# A nanobody against the helical face of human Protein C10

The binder, a nanobody, covers a mostly helical surface of human Protein C10, where exposed hydrophobic side chains lie beside a cluster of charged ones. All structures and outcomes here are computed, and none is measured in an experiment.

Target sequence: ASASTQPAALSAEQAKVVLAEVIQAFSAPENAVRMDEARDNACNDMGKMLQFVLPVATQIQQEVIKAYGFSCDGEGVLKFARLVKSYEAQDPEIASLSGKLKALFLPPMTLPPHGPAAGGSVAAS

Starting binder: EVQLVESGGGLVQAGGSLRLFCAASGFPFRYYGLAWLRQAPGKRREWVAYIDFDGDTTYADSVRDRFTISRDNAKNTVSLQMNSLKPEDTAIYFCAATDYLFYDEPPNESLYAHWGQGTQVTVSS

The predicted pose of the binder on its target:
């Protein structure tokens, strides 16, 4: 195979398959435990949620998308995010799947933030 | 610890220009979208400009074509070039961050995990 150094760009249909697999991976018992531990370490602190949860969620995504030609690092995840971004405006199913994935990164709470409404000016720390 | 520190505010004559800077630390900067928001005296905080992880920009209608948001991932900074300033641009300007999944999301404050202290911009006639 002469083209092994240039992975093909995923089609919209392939992107849907990969998105669905990423979303499903968060439901696997091992990954649910990893996410729960990250959230526990964050102690409901929004800044710590991004500090502890995002790296774990990123790693779970990496583990899935590497099978589809994305590098096993943060660049791979950002490349996948860029690919999804390129299809989202023109494909409602990709937009729906993307929304589900985004919801997995949100804190366990209602859609409007409950903490900032109380203080509005809470500093990091 | 996560920090966002704004600078570059000051007093400027109408029609003038000013450049704001936001220095970020304590998180993997390239994974985040960055926004500028502002709060004028007696008014609610409003979104001004957004730049996603990929560098794509969005602007509020009131500042379109006058303000330019940009980012420097090597220096972990985001900046806002403000041209053709008007008295109505007088406000405290805030820098804020959200993760890479919200790449086309405009100014929903619930999506921003961290906020700076703000920097005052005053535009005199």
């Amino acid at each position: 195979a002469s083209a092994s150094t240039q992975p093909a760009a995923l089609s919209a249909e392939q992107a849907k398959v990969v998105l669905a697999e990423v979303i499903q991976a968060f439901s696997a018992p091992e990954n649910a435990v990893r996410m729960d531990e990250a959230r526990d370490n964050a102690c409901n602190d929004m800044g710590k949620m991004l500090q502890f949860v995002l790296p774990v969620a990123t790693q779970i995504q990496q583990e899935v998308i590497k099978a589809y030609g994305f590098s096993c690092d943060g660049e791979g995840v950002l490349k996948f995010a860029r690919l999804v971004k390129s299809y989202e405006a023109q494909d409602p199913e990709i937009a729906s799947l993307s929304g589900k994935l985004k919801a997995l990164f949100l804190p366990p709470m209602t859609l409007p933030p409950h903490g900032p409404a109380a203080g509005g000016s809470v500093a990091a720390s | 610890e996560v920090q966002l520190v704004e600078s570059g505010g000051g007093l400027v004559q109408a029609g003038g220009s000013l450049r704001l800077f936001c220095a970020a630390s304590g998180f993997p900067f390239r994974y985040y979208g960055l926004a500028w928001l502002r709060q004028a005296p007696g008014k609610r905080r409003e979104w001004v400009a957004y730049i996603d992880f990929d560098g794509d920009t969005t602007y509020a209608d009131s500042v379109r074509d006058r303000f330019t948001i940009s980012r420097d991932n090597a220096k972990n900074t985001v900046s806002l070039q403000m041209n053709s300033l008007k008295p109505e641009d007088t406000a405290i300007y805030f820098c804020a961050a959200t993760d890479y999944l919200f790449y086309d999301e405009p100014p929903n404050e619930s999506l921003y995990a961290h906020w700076g202290q703000g920097t005052q911009v005053t535009v005199s006639s």

Numbering is sequential along each chain, not by an antibody scheme. Residues belong to the binder unless identified as the target's.

## CDR3 and CDR1 on the hydrophobic patch

The first step, Asp99Tyr, replaces a CDR3 aspartate that rests against target Leu54. Predicted binding is probably weaker than that of the starting design, which is retained. Tyrosine keeps the contact, reaches target Phe105 and hydrogen-bonds to target Thr58, but binder Leu101 loses target Lys102, which may offset the gains.

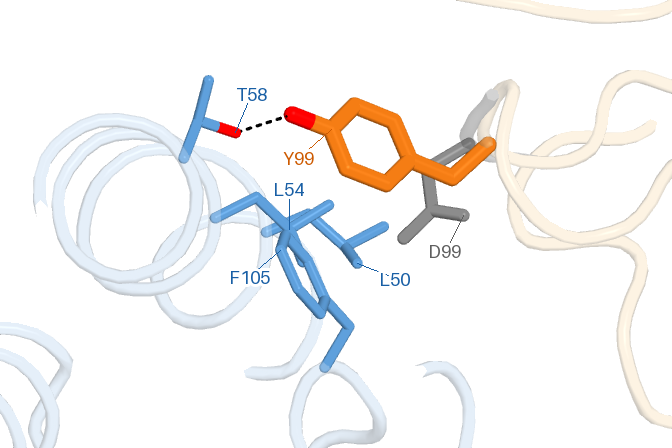
Asp99Tyr near target Leu54, Thr58 and Phe105, with the old side chain gray, the new one orange and target residues blue. The close-ups each come from a single predicted structure, whose polar contacts are dashed; some don't hold up in repeat predictions, and the text doesn't count them.

Arg30Ile + Asp99Tyr pairs that tyrosine with a change in CDR1, where Arg30 touches target Leu78 and forms a salt bridge with target Glu75. The pair produces essentially no net change in predicted binding and is not kept. Ile30 retains the leucine contact and Tyr99 repeats its interactions, suggesting that the salt bridge is dispensable.

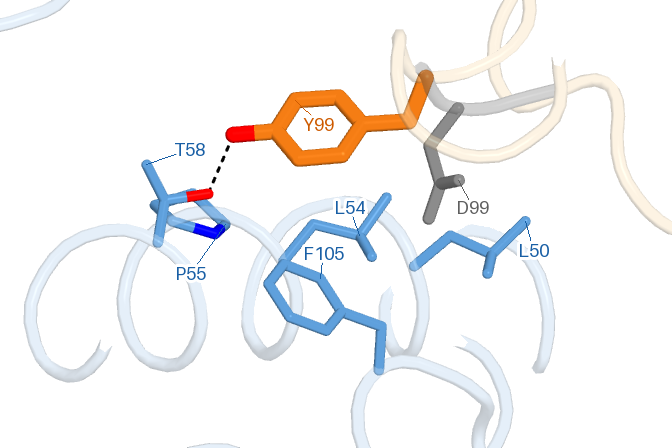
Asp99Tyr with target Leu54, Pro55, Thr58 and Phe105.

Tyr100Trp enlarges a CDR3 ring that lies against target Leu54, Val77, Leu78 and Ala81 and hydrogen-bonds to target Gln61. Predicted affinity is compromised, so Tyr100 stays. Tryptophan hydrogen-bonds to target Thr58 instead and reaches target Phe105 but leaves both leucines, while binder Phe102 loses target Lys102 and Leu106. The bulkier ring probably shifts the loop.

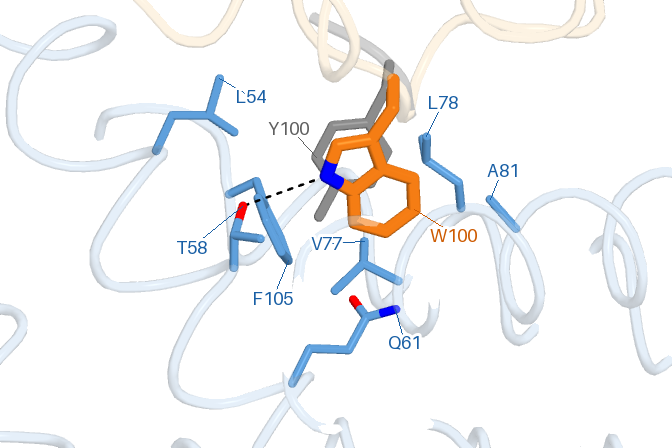
Tyr100Trp among target Leu54, Thr58, Gln61, Val77, Leu78, Ala81 and Phe105.

Arg30Ile + Tyr31Leu replaces the arginine that pairs with target Glu75 and a tyrosine lying on target Gly74 and Leu78. The variant's modelled affinity is higher, and it becomes the best design so far. Both new side chains touch target Leu78, and Leu31 keeps target Gly74 while adding target Val77. Aliphatic residues plausibly fit this patch well, though neither substitution is tested alone.

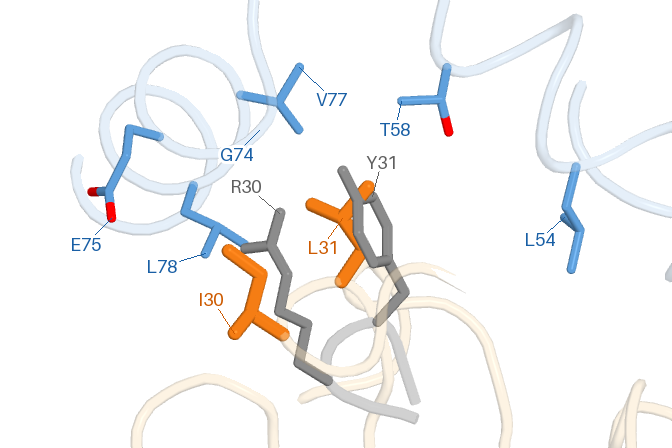
Arg30Ile + Tyr31Leu beside target Gly74, Glu75, Val77 and Leu78.

## CDR2 and CDR3 around the charged cluster

Asp54Lys + Tyr103Arg introduces two positive charges. Asp54, in CDR2, forms salt bridges with target Arg82 and Lys85, while Tyr103, in CDR3, touches target Lys85 and hydrogen-bonds to target Glu88. With both installed, the nanobody is expected to be a far inferior binder, and the pair is dropped. It cannot be placed reliably on the target, but repulsion between Lys54 and the two basic residues is a likely cause.

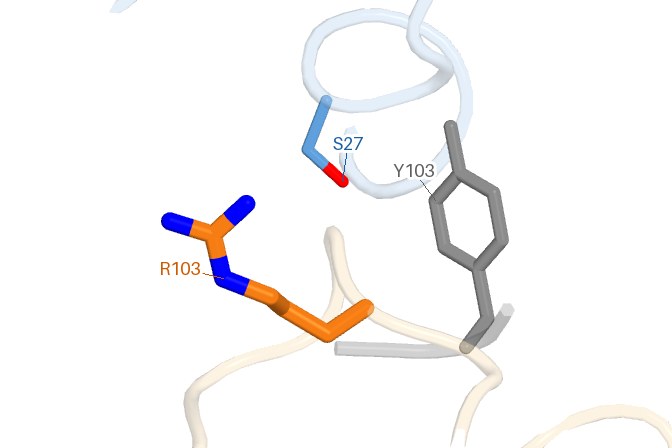
Tyr103Arg near target Ser27, with the old binder laid onto the new pose.

Leu101Phe + Tyr103Phe alters the leucine that contacts the target's Leu101, Lys102 and Phe105, and removes the hydroxyl facing target Glu88. Compared with the best design so far, the variant shows little change in predicted affinity and is not adopted. Phe101 loses target Phe105, and Phe103 keeps its packing without the hydrogen bond, which therefore seems inessential.

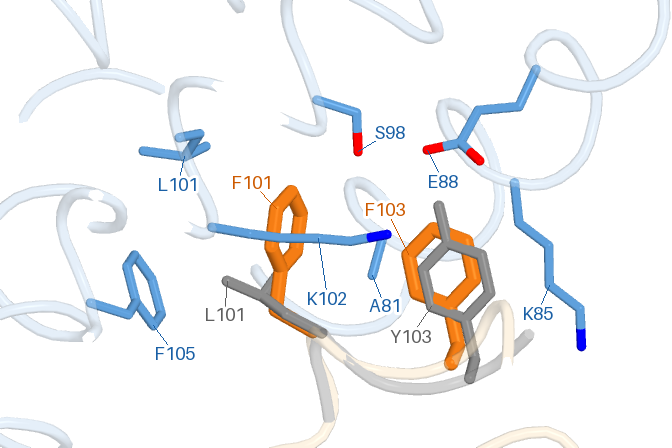
Leu101Phe + Tyr103Phe with target Lys85, Glu88, Leu101, Lys102 and Phe105.

Asp99Trp + Tyr103Ser enlarges the residue now touching target Leu54 and Phe105 and shortens the one against target Lys85 and Glu88. Computed binding is far weaker, and neither substitution is kept. No dependable pose emerges; tryptophan may crowd its site, serine may fall short of the target, or both.

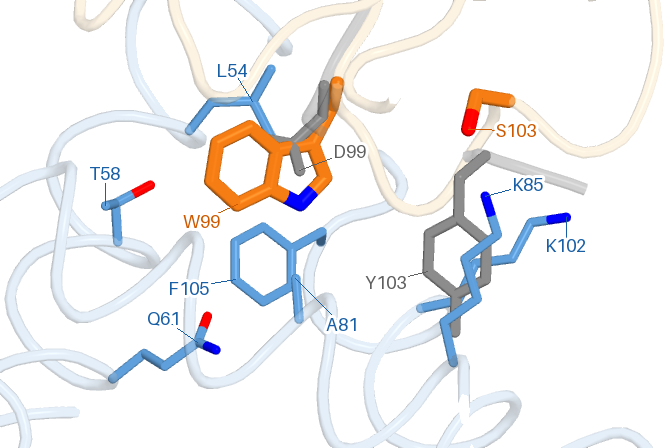
Asp99Trp + Tyr103Ser with target Leu54, Thr58, Lys85 and Phe105.

Asp99Tyr + Tyr103Arg changes the same two residues, one on the hydrophobic patch and one beside target Glu88. Introduced into the best design so far, the pair produces a gain in predicted binding and is carried forward. Tyr99 hydrogen-bonds to target Thr58, Arg103 forms a salt bridge with target Glu88, and binder Asp104 no longer sits close to that like-charged glutamate. Better charge matching may contribute, since Tyr99 alone did not help the starting design.

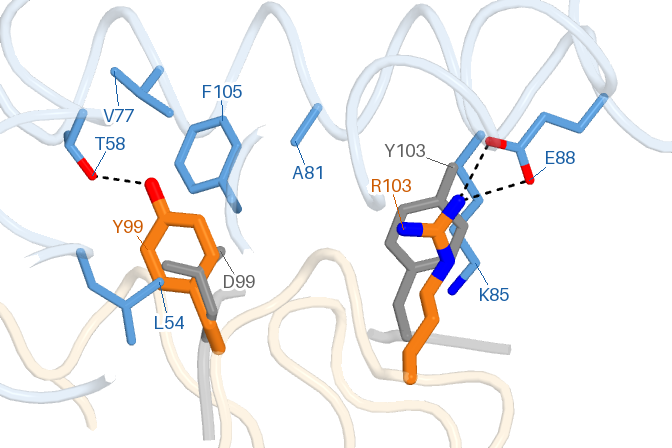
Asp99Tyr + Tyr103Arg with target Leu54, Thr58, Lys85, Glu88 and Phe105.

Arg103Tyr + Ser110Ala reverts the arginine paired with target Glu88 and changes a serine that grazes target Leu50. Computed affinity is compromised, and the variant is set aside. Tyr103 only brushes target Lys102, while Ala110 makes marginal contact with target Met46 and Leu50. The lost salt bridge is the likelier explanation.

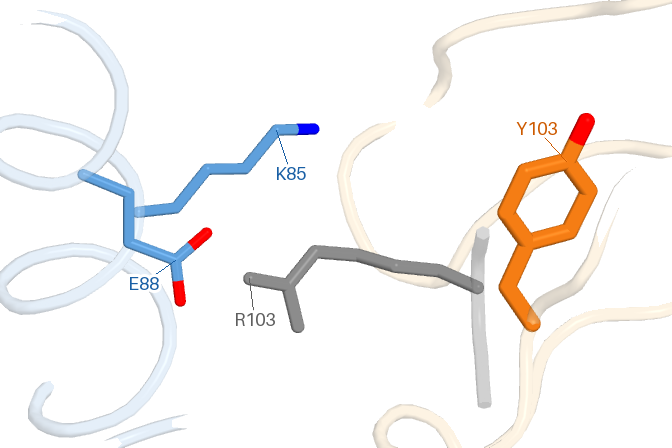
Arg103Tyr beside target Lys85 and Glu88.

Phe53Asp replaces a CDR2 ring nestled among target Leu78, Ala81, Arg82 and Lys85. The variant's predicted affinity is far lower, so Phe53 stays. The complex has no trustworthy pose, but the result suggests that this site needs nonpolar bulk, for which an acid is no substitute even with basic residues nearby.

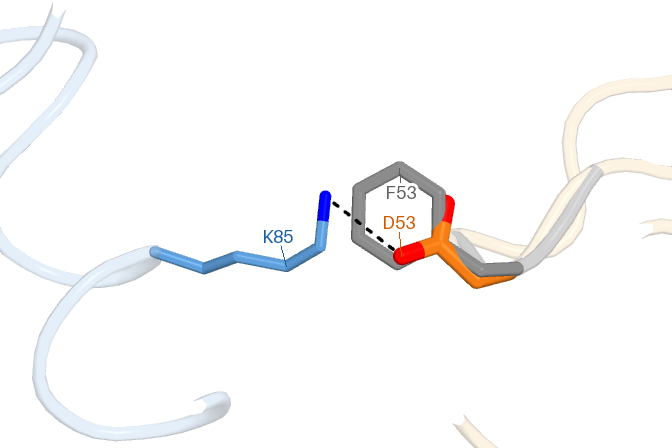
Phe53Asp near target Lys85, with the old binder superimposed on the new pose.

## The flanks of CDR3 and CDR2

Arg103Tyr + Ala113Pro again removes the arginine facing target Glu88, along with an alanine that touches target Leu50 and makes a backbone hydrogen bond to target Gln51. With these installed, the nanobody is predicted to be an inferior binder, and the pair is rejected. Proline adds packing on target Gln51, but Tyr103 offers a hydrogen bond in place of the salt bridge, and Phe102 loses target Leu50 and Leu54. These losses may outweigh the gain.

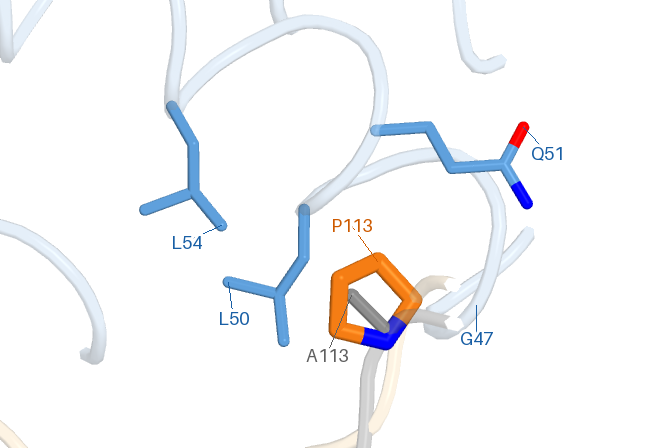
Ala113Pro near target Gly47, Leu50, Gln51 and Leu54.

Asp54Ala + Leu101Gly trims the aspartate bridging target Arg82 and Lys85 and the leucine lying on the target's Leu101, Lys102 and Phe105. Compared with the best design so far, the variant shows a large loss of modelled affinity and is discarded. Its placement is uncertain, and lost charge pairing, lost packing and a more flexible loop could each contribute.

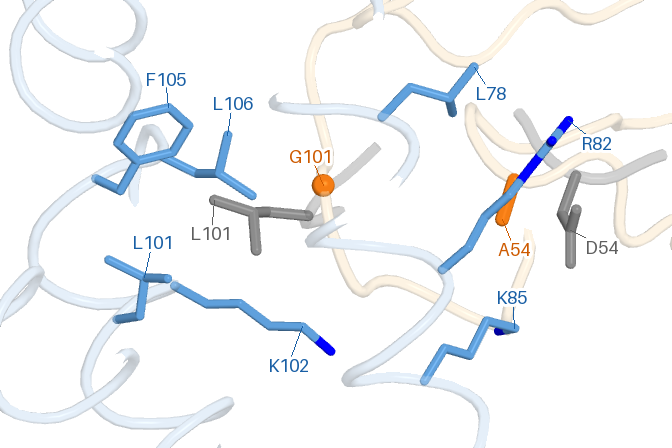
Asp54Ala + Leu101Gly with target Arg82, Lys85, Leu101, Lys102 and Phe105.

Ala113Pro alone changes the alanine beside target Leu50 and Gln51. Predicted binding is slightly stronger, and the substitution is kept. Proline preserves the backbone hydrogen bond and adds packing on target Gln51, while Tyr99 gains a hydrogen bond to target Gln61. The ring may also steady the loop. Because this variant differs from Arg103Tyr + Ala113Pro only at position 103, that earlier loss points to removal of the arginine.

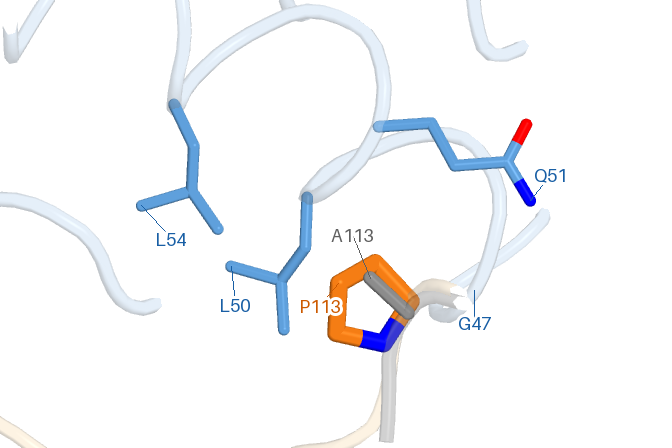
Ala113Pro beside target Leu50 and Gln51.

Glu109Gln neutralizes a CDR3 residue with no persistent target contact. It produces a loss in computed binding and is not retained. Gln109 skims target Ser125, and Glu105 and Asn108 meet target Val122, while Asp104 loses a salt bridge to target Lys102 and Tyr99 its bond to target Gln61. The effect seems indirect, as the residue's own contacts do not explain it.

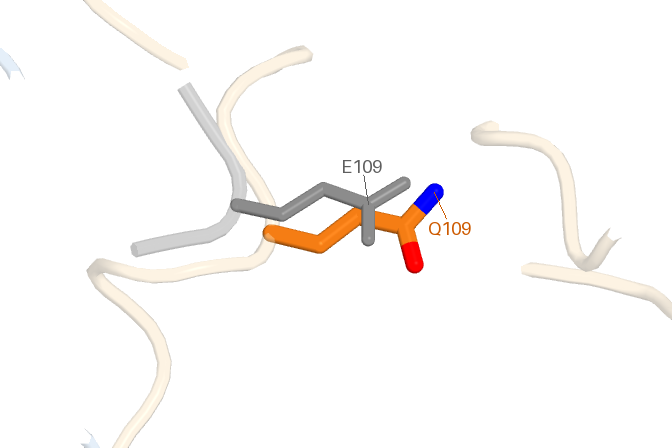
Glu109Gln, with no target residue close enough to draw.

Thr57Pro + Glu105Leu changes a CDR2 threonine without lasting target contact and a CDR3 glutamate salt-bridged to target Lys102. Predicted affinity is severely compromised, and the pair is dropped. Neither new residue holds a contact, Asp54 loses its salt bridge to target Arg82, and Arg103 lies near the like charge of target Lys85. Lost charge pairing, distortion of CDR2 by proline, or both may be responsible.

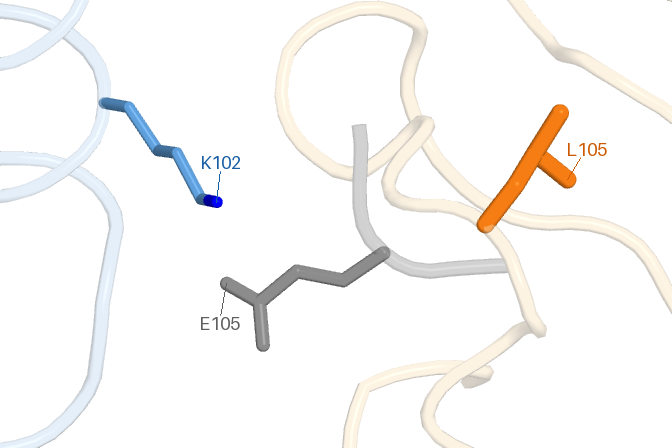
Glu105Leu with target Lys102.

## The complete interface

The best design overall carries Arg30Ile + Tyr31Leu + Asp99Tyr + Tyr103Arg + Ala113Pro. It is predicted to bind far better than the starting design, with a confidently modelled interface.

Final binder: EVQLVESGGGLVQAGGSLRLFCAASGFPFILYGLAWLRQAPGKRREWVAYIDFDGDTTYADSVRDRFTISRDNAKNTVSLQMNSLKPEDTAIYFCAATYYLFRDEPPNESLYPHWGQGTQVTVSS

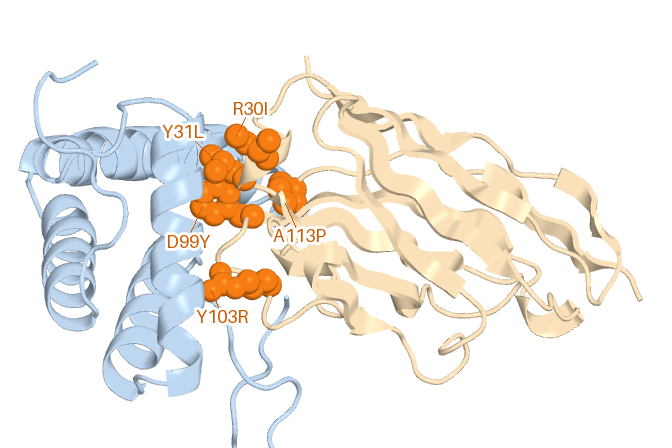
The final complex, with the target pale blue, the binder pale orange and side chains that differ from the start as orange spheres.

On the hydrophobic patch, the predictions favor aliphatic side chains at binder positions 30 and 31 together, phenylalanine at 53, and tyrosine over tryptophan at 100. Tyrosine at 99, reaching target Thr58 and Gln61, is favored in combination with Arg103. Leu101 and Phe102 supply further nonpolar packing, and proline at 113 adds a small benefit.

Around that patch, the predictions favor complementary charges: arginine at 103 for target Glu88, the CDR2 aspartates for target Arg82 and Lys85, and acids at 104 and 105 for target Lys102. They argue against an acid at 53 and against neutralizing Glu109. Combinations that remove the acid at 54 or 105, or pair Trp99 with Ser103, are also best avoided, although the share of each substitution in those predicted losses is unresolved.